Designing a minibinder for a Klebsiella S24 family peptidase

This site on an S24 family peptidase from Klebsiella mixes greasy strands with loops bearing both kinds of charge. A binder must cover the nonpolar surface while paying for any water it strips from polar groups. All structures and changes in binding here come from computation, not experiment.

The target sequence is: MSTDRESDKNPSRTNPDVFRVDILDLSVSAGPGIVNQEFVEILRSVEYEPAEARHMFDGRKAENIRIINVRGDSMSGTIEPGDLLFVDISVKSFDGDGIYAFLYDDTAHVKRLQKMKDKLLVISDNKSYAPWEPIEKDEMNRVFVFGKVIGSMPQTYRKHG

The binder, with three helices, starts as: QKFLSGEDLDEKDAIEIGKRMIKKYRENPGKPSLEQLLDALKMLAEFSSDDEKQREKNRKALEKLYKREALQ

Folding the sequences together gives this model.
């Protein structure tokens, strides 16, 4: 009876403990023209059960996670075009070998970073891509780390029955 | 020498970085492409701060900057 009050936009609370994350379309093909095109669009919201979220995100806080889709194929073999990337934005600098979202000379990248003494290696897991020159210690100011990619997930649904 | 990490950015910082991105786009057509510029601006907008209110301010500022300066 009370659920028909129409007093709020959210007429009932189905599960207040779920881990809800918006999936953002950051890979929109650029073109001049459509006046009403949103700069950043939400593709959909996804809810994770609390226990699943703790397992998937290794105890990380939900507010530190951003989910984006990937456009390029430079990490193919590990992350395929169209996969969802789970990015921990509380990681503000290189904190060990792994996959990172970052700017280099103000251009955005998702690549594997690896420390080698005083150099930072930038690795495309797709072998068809030429290796980057290592980033030298005195070039680190050209790098702006957005966060660390803690996981990825394909979007393709496959029916098996 | 300063290393600009992924620390929280205010509107001024976000706009400064966005302007550099747009300048590179305008000065070197195709390097980056418009698509790459937009990707970079969107990532900057969404990863600029841990604070939701600051992120929204940065997003709006970058969107205005993109519409004003990149689409001309």
């Amino acid at each position: 009876m009370s659920t028909d009050r129409e007093s709020d936009k959210n007429p009932s609370r189905t599960n207040p403990d779920v881990f809800r994350v918006d999936i953002l379309d950051l890979s929109v093909s650029a073109g001049p023209g459509i006046v009403n095109q949103e700069f950043v669009e939400i593709l959909r919201s996804v809810e994770y059960e609390p226990a699943e979220a703790r397992h998937m995100f290794d105890g990380r806080k939900a507010e530190n996670i951003r989910i984006i889709n990937v456009r390029g194929d430079s990490m193919s073999g590990t992350i395929e075009p169209g996969d969802l990337l789970f990015v921990d934005i509380s990681v503000k600098s290189f904190d060990g070998d792994g996959i990172y979202a970052f700017l280099y000379d103000d251009t955005a990248h998702v690549k594997r970073l690896q420390k080698m003494k005083d150099k930072l290696l930038v690795i495309s897991d797709n072998k068809s891509y030429a290796p980057w020159e290592p980033i030298e210690k005195d070039e680190m100011n050209r790098v702006f780390v957005f966060g660390k990619v803690i996981g990825s997930m394909p979007q393709t649904y496959r029916k098996h029955g | 020498q300063k290393f600009l990490s992924g620390e929280d950015l205010d509107e001024k910082d976000a706009i400064e970085i966005g302007k550099r991105m747009i300048k590179k786009y305008r000065e070197n057509p195709g390097k980056p492409s418009l698509e790459q510029l937009l990707d970079a601006l969107k990532m900057l907008a969404e990863f600029s701060s841990d604070d939701e209110k600051q992120r929204e301010k940065n997003r709006k500022a970058l969107e205005k900057l993109y519409k004003r300066e990149a689409l001309q």

Each mutant is made from the working design, the best binder so far, and compared with it. Mutated residues always belong to the binder, and target residues are identified as such.

Does the E46F, R55V, L62R mutant retain less predicted affinity than the working design? Yes, far less. In the working design, Glu46 lies against target Leu24 and Val40, Arg55 near target Arg66, and Leu62 against target Phe39. The mutant cannot be placed reliably, so any benefit from removing the like-charged Arg55 is hidden.

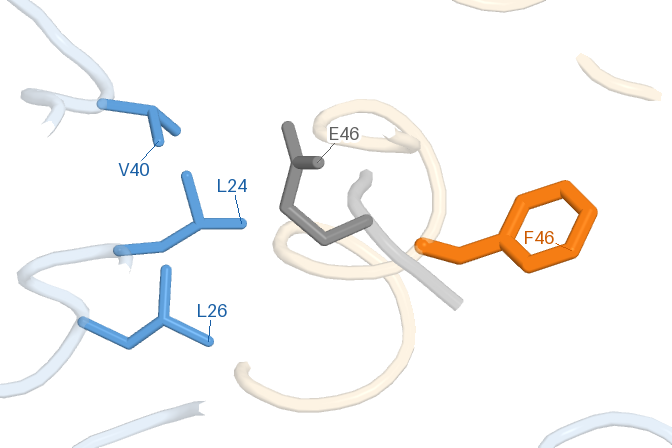
E46F is overlaid on the earlier pose near target Leu24, Leu26 and Val40, with the old side chain gray, the new one orange and target residues blue. Each close-up shows one of several predicted models, with close polar atoms joined by dashes; a bond that most other predictions lack is treated as absent in the text.

Is the L38F, D50N mutant predicted to be better, worse or tied? Tied. Phe38 keeps leucine's contact with target Phe39, while Asn50 exchanges a salt bridge to target Lys92 for contact with target Ile89. That bridge appears dispensable, but the mutations are not kept.

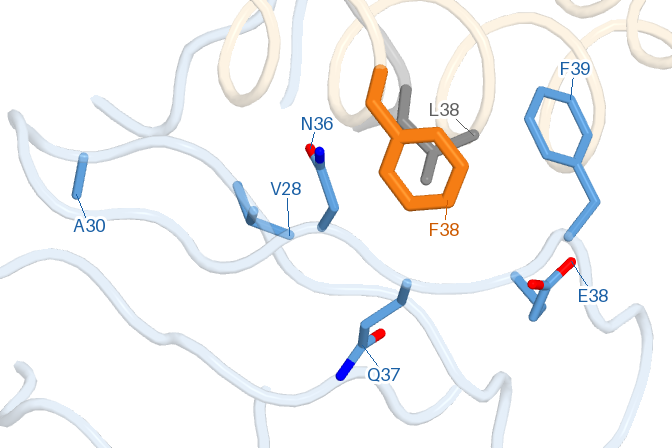
L38F is shown with target Val28, Glu38 and Phe39.

Does the L4N, E46D, E63K mutant gain or lose predicted affinity? It loses affinity and has no dependable pose. Leu4, which grazes target Val143 and Phe144, turns polar, and Asp46 has less reach toward target Leu24 and Val40. These costs may outweigh reversing Glu63's charge beside target Glu38.

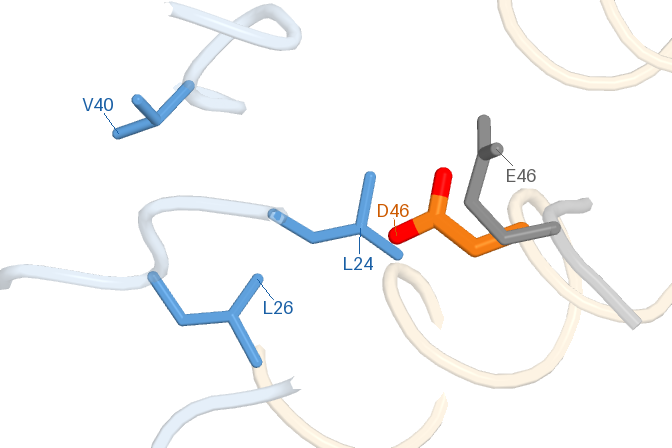
E46D is shown with target Leu24, Leu26 and Val40.

Is the R20Y, D39N mutant expected to bind more weakly? No, about equally. Salt bridges from Arg20 to target Asp106 and from Asp39 to target Arg71 disappear. The binder shifts, leaving Tyr20 without a steady partner and Asn39 against target Lys92, which may compensate. The working design stays.

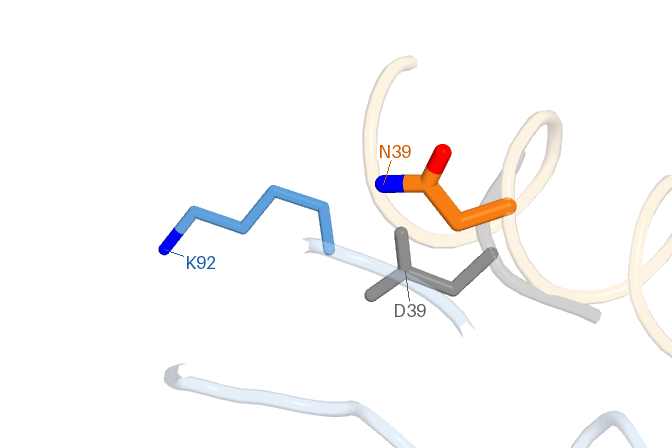
D39N is shown with target Lys92, the old binder overlaid on the new pose.

Where does the L9M, L38R, R55V mutant stand in predicted binding: better, worse or tied? Worse, and its placement is uncertain. The original Leu9 touches target Phe144, and Leu38 touches target Phe39. A charge at 38 may suit that nonpolar setting poorly, though changes at 9 and beside target Arg66 could contribute.

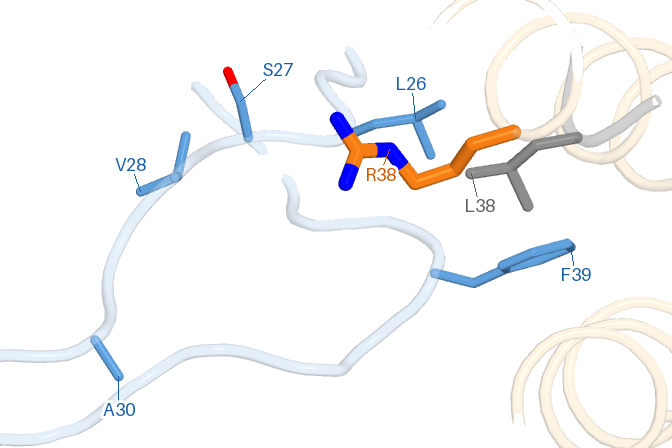
L38R is shown with target Leu26, Val28 and Phe39.

Is affinity predicted to rise or fall in the D8N, D13E, D39N mutant? It rises. Asn8 replaces a salt bridge to target Lys92 with a hydrogen bond. Asn39 gives up target Arg71 and brushes target Leu26 and Val28, where a neutral group is plausibly easier to bury. Position 13 has no steady contact either way, while binder Ala45 newly meets target Phe39. All three mutations enter the working design, with none individually credited.

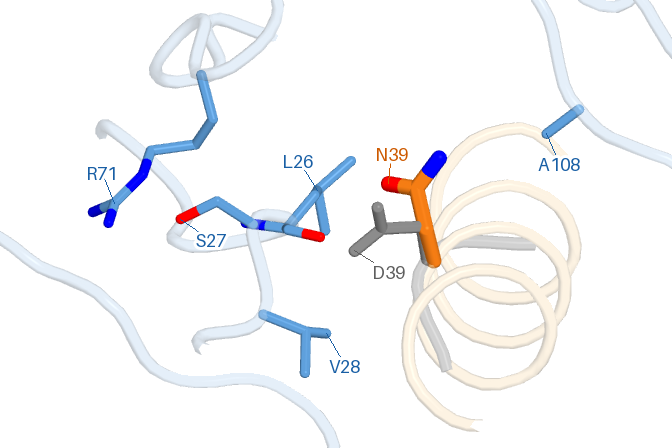
D39N is shown with target Leu26, Val28 and Arg71.

Does the L9F, E46A, Y66D mutant hold less computed affinity? No, roughly the same. Phe9 loses target Phe144, Ala46 gives up close packing and a salt bridge to target Arg66, and Asp66 still touches target Phe39. A new hydrogen bond from binder Arg59 to the backbone of target Phe39 may offset the losses. Nothing is carried forward.

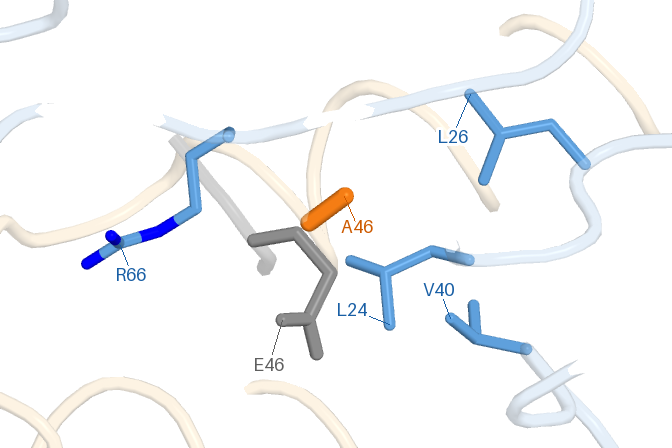
E46A is shown with target Leu24, Leu26, Val40 and Arg66.

Is the L4M, S5K mutant modelled as better, worse or tied? Tied. Met4 keeps leucine's contacts with target Phe94, Leu120 and Val143, trading target Ser93 and Val145 for Met140. Lys5, like serine, only skims the surface. One flexible greasy side chain seems to stand in for another, and the working design is unchanged.

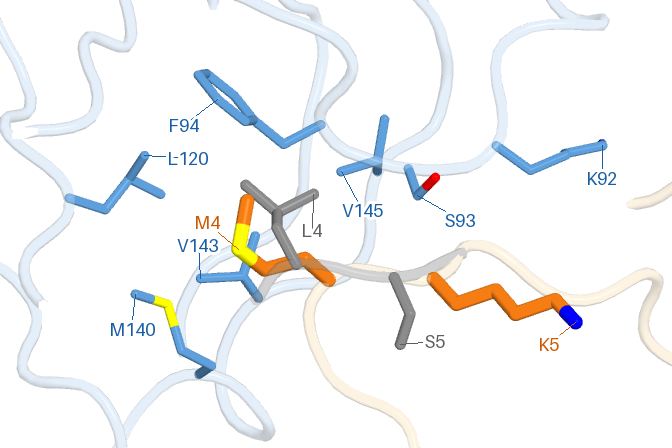
L4M and S5K are shown with target Lys92, Phe94, Leu120, Met140 and Val143.

Does the L34M, L44P, L71R mutant gain or lose expected affinity? It loses heavily, with no trustworthy pose. Leu34 has no steady target contact and Leu71 only grazes target Val35, but Leu44 rests on target Phe146. Proline, lacking a backbone hydrogen to donate, probably disrupts the second helix there.

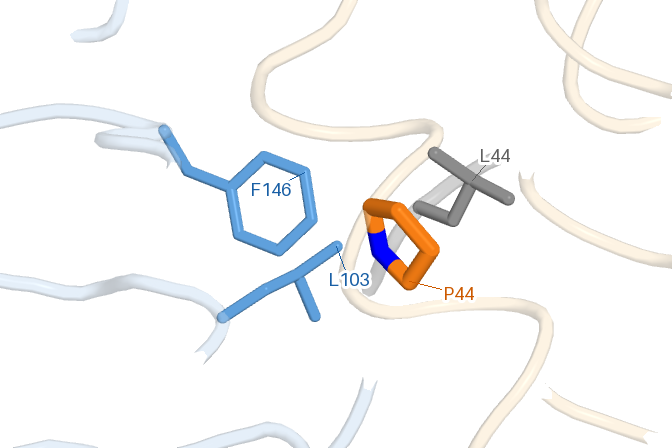
L44P is overlaid on the earlier pose near target Leu103 and Phe146.

Is the E7L, R20K, L44F mutant predicted to retain less affinity? Yes, much less, and it has no convincing placement. Glu7 lies lightly against target Lys92 and Phe144, and Lys20 preserves the charge that pairs with target Asp106. Crowding by Phe44 beside target Phe146 is a plausible but unisolated cause.

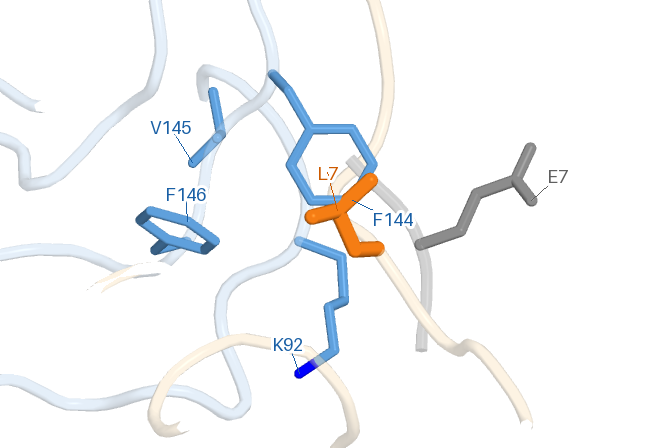
E7L is overlaid on the earlier pose near target Lys92, Phe144 and Phe146.

Is the computed verdict on the K24L, M43A, F47Y mutant better, worse or a tie? Far worse, with its position unresolved. Leucine cannot make Lys24's hydrogen bond to the backbone of target Asp105. Alanine shortens Met43's reach toward target Ala108 and Phe146, and tyrosine adds a hydroxyl where Phe47 meets target Ile68, Val87 and Ile89. A cavity and a buried polar group could both be costly.

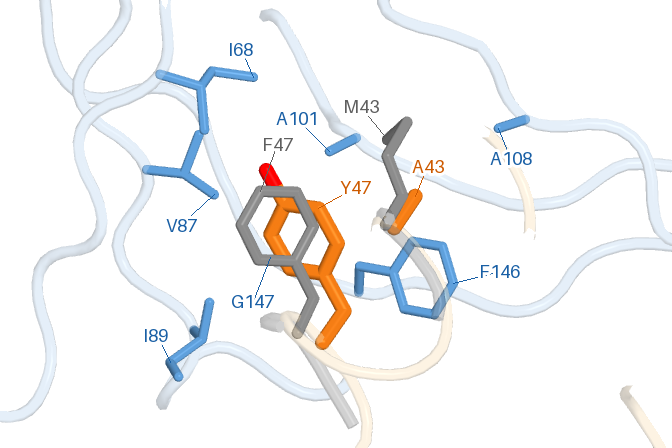
F47Y and M43A are overlaid on the earlier pose near target Ile68, Ile89, Ala108 and Phe146.

Does predicted affinity grow or shrink in the M21V, M43L mutant? It shrinks sharply, and no reliable pose emerges. Met21 ordinarily reaches target Leu103 and Asp106, and Met43 reaches target Ala108 and Phe146. Both replacements are greasy but shorter and branched, suggesting that shape matters at one or both positions.

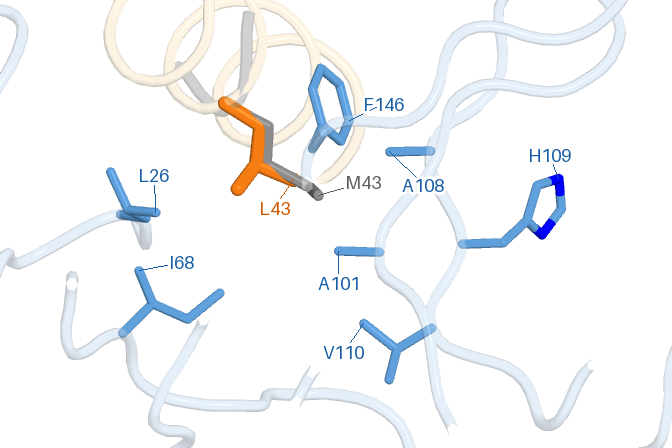
M43L is shown with target Leu26, Ala108 and Phe146.

Does the F3H, L44E mutant keep less modelled affinity? Yes, far less, and it cannot be positioned with confidence. Histidine is more polar than Phe3, which lies against target Leu120 and Met140, and glutamate brings charge to Leu44's place beside target Phe146. Either could weaken hydrophobic packing.

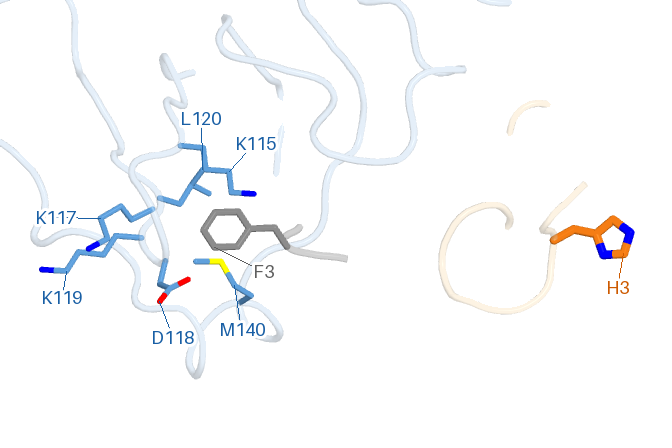
F3H is overlaid on the earlier pose near target Asp118, Lys119, Leu120 and Met140.

Is the S5M, K24T, N39V mutant expected to be better, worse or tied? Better. Met5 skims target Val143 and Val145 much as serine does, Val39 remains lightly against target Leu26 and Val28, and Thr24 drops the hydrogen bond to target Asp105. Greasier side chains may help, but the contacts do not explain the gain. This becomes the working design.

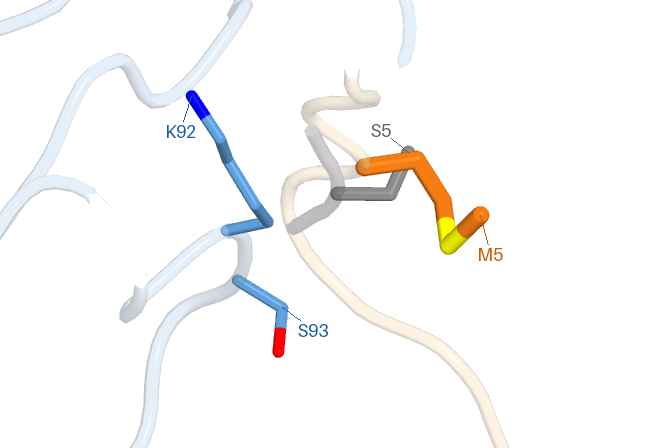
S5M is shown with target Lys92 and Ser93.

Does the M21F, A70F mutant gain or lose computed affinity? It loses a great deal. Phe21 still touches target Leu103 and Asp106, and Phe70 newly reaches target Val35. However, binder Arg20 loses its packing against target Asp106, Glu35 its salt bridge to target Arg71, and Lys42 its hydrogen bond to target Phe39's backbone. The added bulk may unsettle the fit.

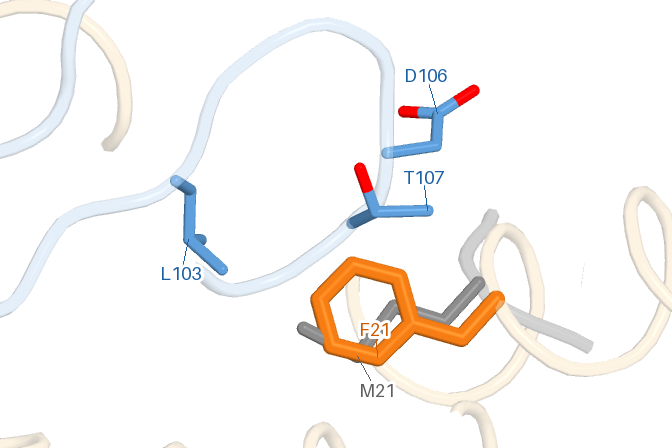
M21F is shown with target Leu103, Asp106 and Thr107.

Does the A40S, E63Y mutant have less predicted affinity? No, it has more. Ser40 hydrogen-bonds to the backbone of target Ala108, which alanine merely grazes. Tyr63 removes a like charge beside target Glu38, lies against that residue and target Phe39, and hydrogen-bonds to the backbone of target Asn36. Either mutation could account for the gain, and both are kept.

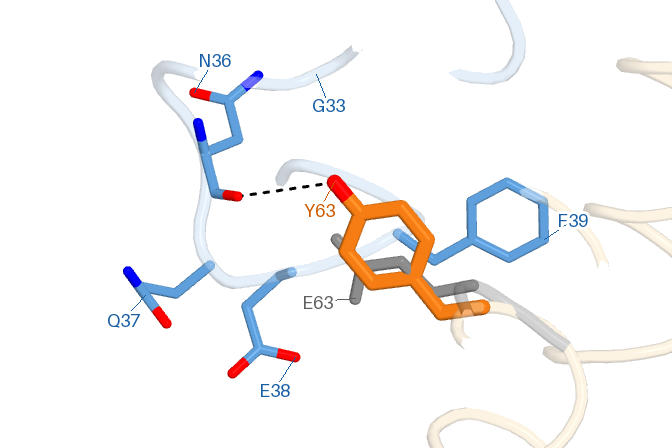
E63Y is shown with target Asn36, Glu38 and Phe39.

Is the F47D, D50S mutant predicted to come out better, worse or tied? Far worse. Asp47 forms a salt bridge with target Lys92 and still touches target Phe146, but abandons target Arg66, Ile68 and Ile89. Ser50 loses target Lys92. The binder shifts, breaking the hydrogen bonds from its Gly6 and Asn8 to that lysine. An ion pair seems a poor substitute for aromatic packing.

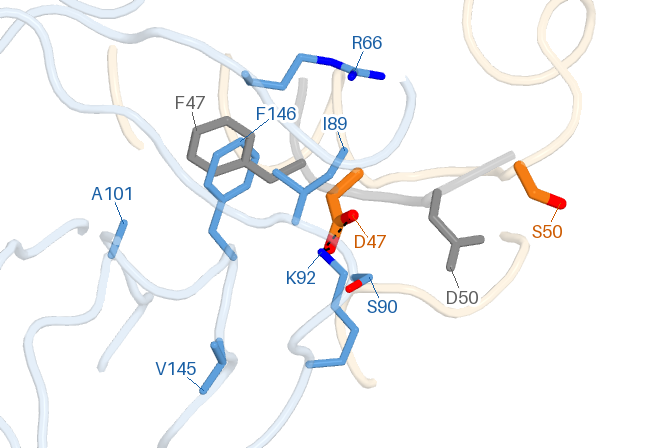
F47D and D50S are shown with target Arg66, Ile89, Lys92 and Phe146.

Is affinity expected to rise or fall in the M21D, S49Q, L62I mutant? It falls steeply, leaving no dependable pose. Ser49 only brushes target Ile89 and Lys92, and Leu62 now just grazes target Phe39. The likeliest cause is Asp21, which puts negative charge where methionine meets target Leu103 and Asp106.

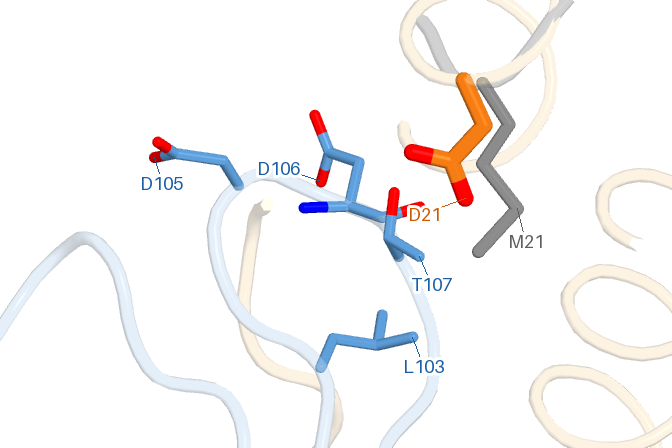
M21D is overlaid on the earlier pose near target Leu103, Asp105 and Asp106.

The best design carries S5M, D8N, D13E, K24T, D39V, A40S and E63Y. It has a confidently modelled interface and is predicted to bind far better than the starting design.

Its sequence is: QKFLMGENLDEKEAIEIGKRMIKTYRENPGKPSLEQLLVSLKMLAEFSSDDEKQREKNRKALYKLYKREALQ

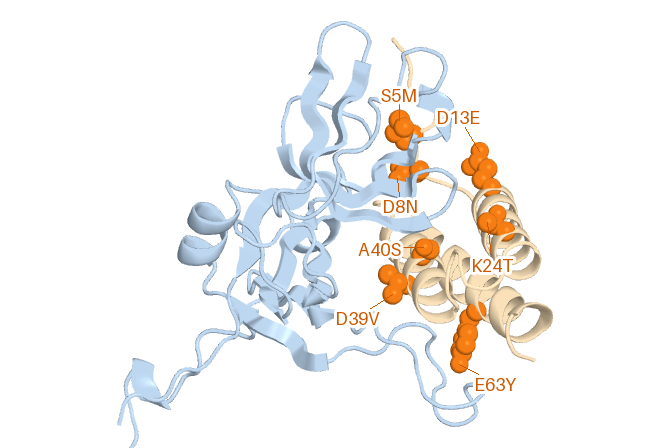
The final complex shows the target in pale blue, the binder in pale orange and side chains that differ from the start as orange spheres.

The predictions favor a nonpolar core of binder Met43, Leu44 and Phe47 around target Phe146, with Met21 against target Leu103 and Phe3 against target Met140. Every mutant altering these positions fares much worse, although always with other mutations present. Target Phe39 is covered by binder Leu38, Leu41, Lys42, Ala45, Tyr63 and Tyr66.

Around that core, the predictions favor neutral side chains: an amide at 8 for target Lys92, valine at 39, and hydroxyls at 40 and 63 that reach the target backbone. Several salt bridges appear expendable. The modelled results argue against charge or changes of shape in the core, proline in the second helix, and acidic side chains facing target Asp106 or Glu38.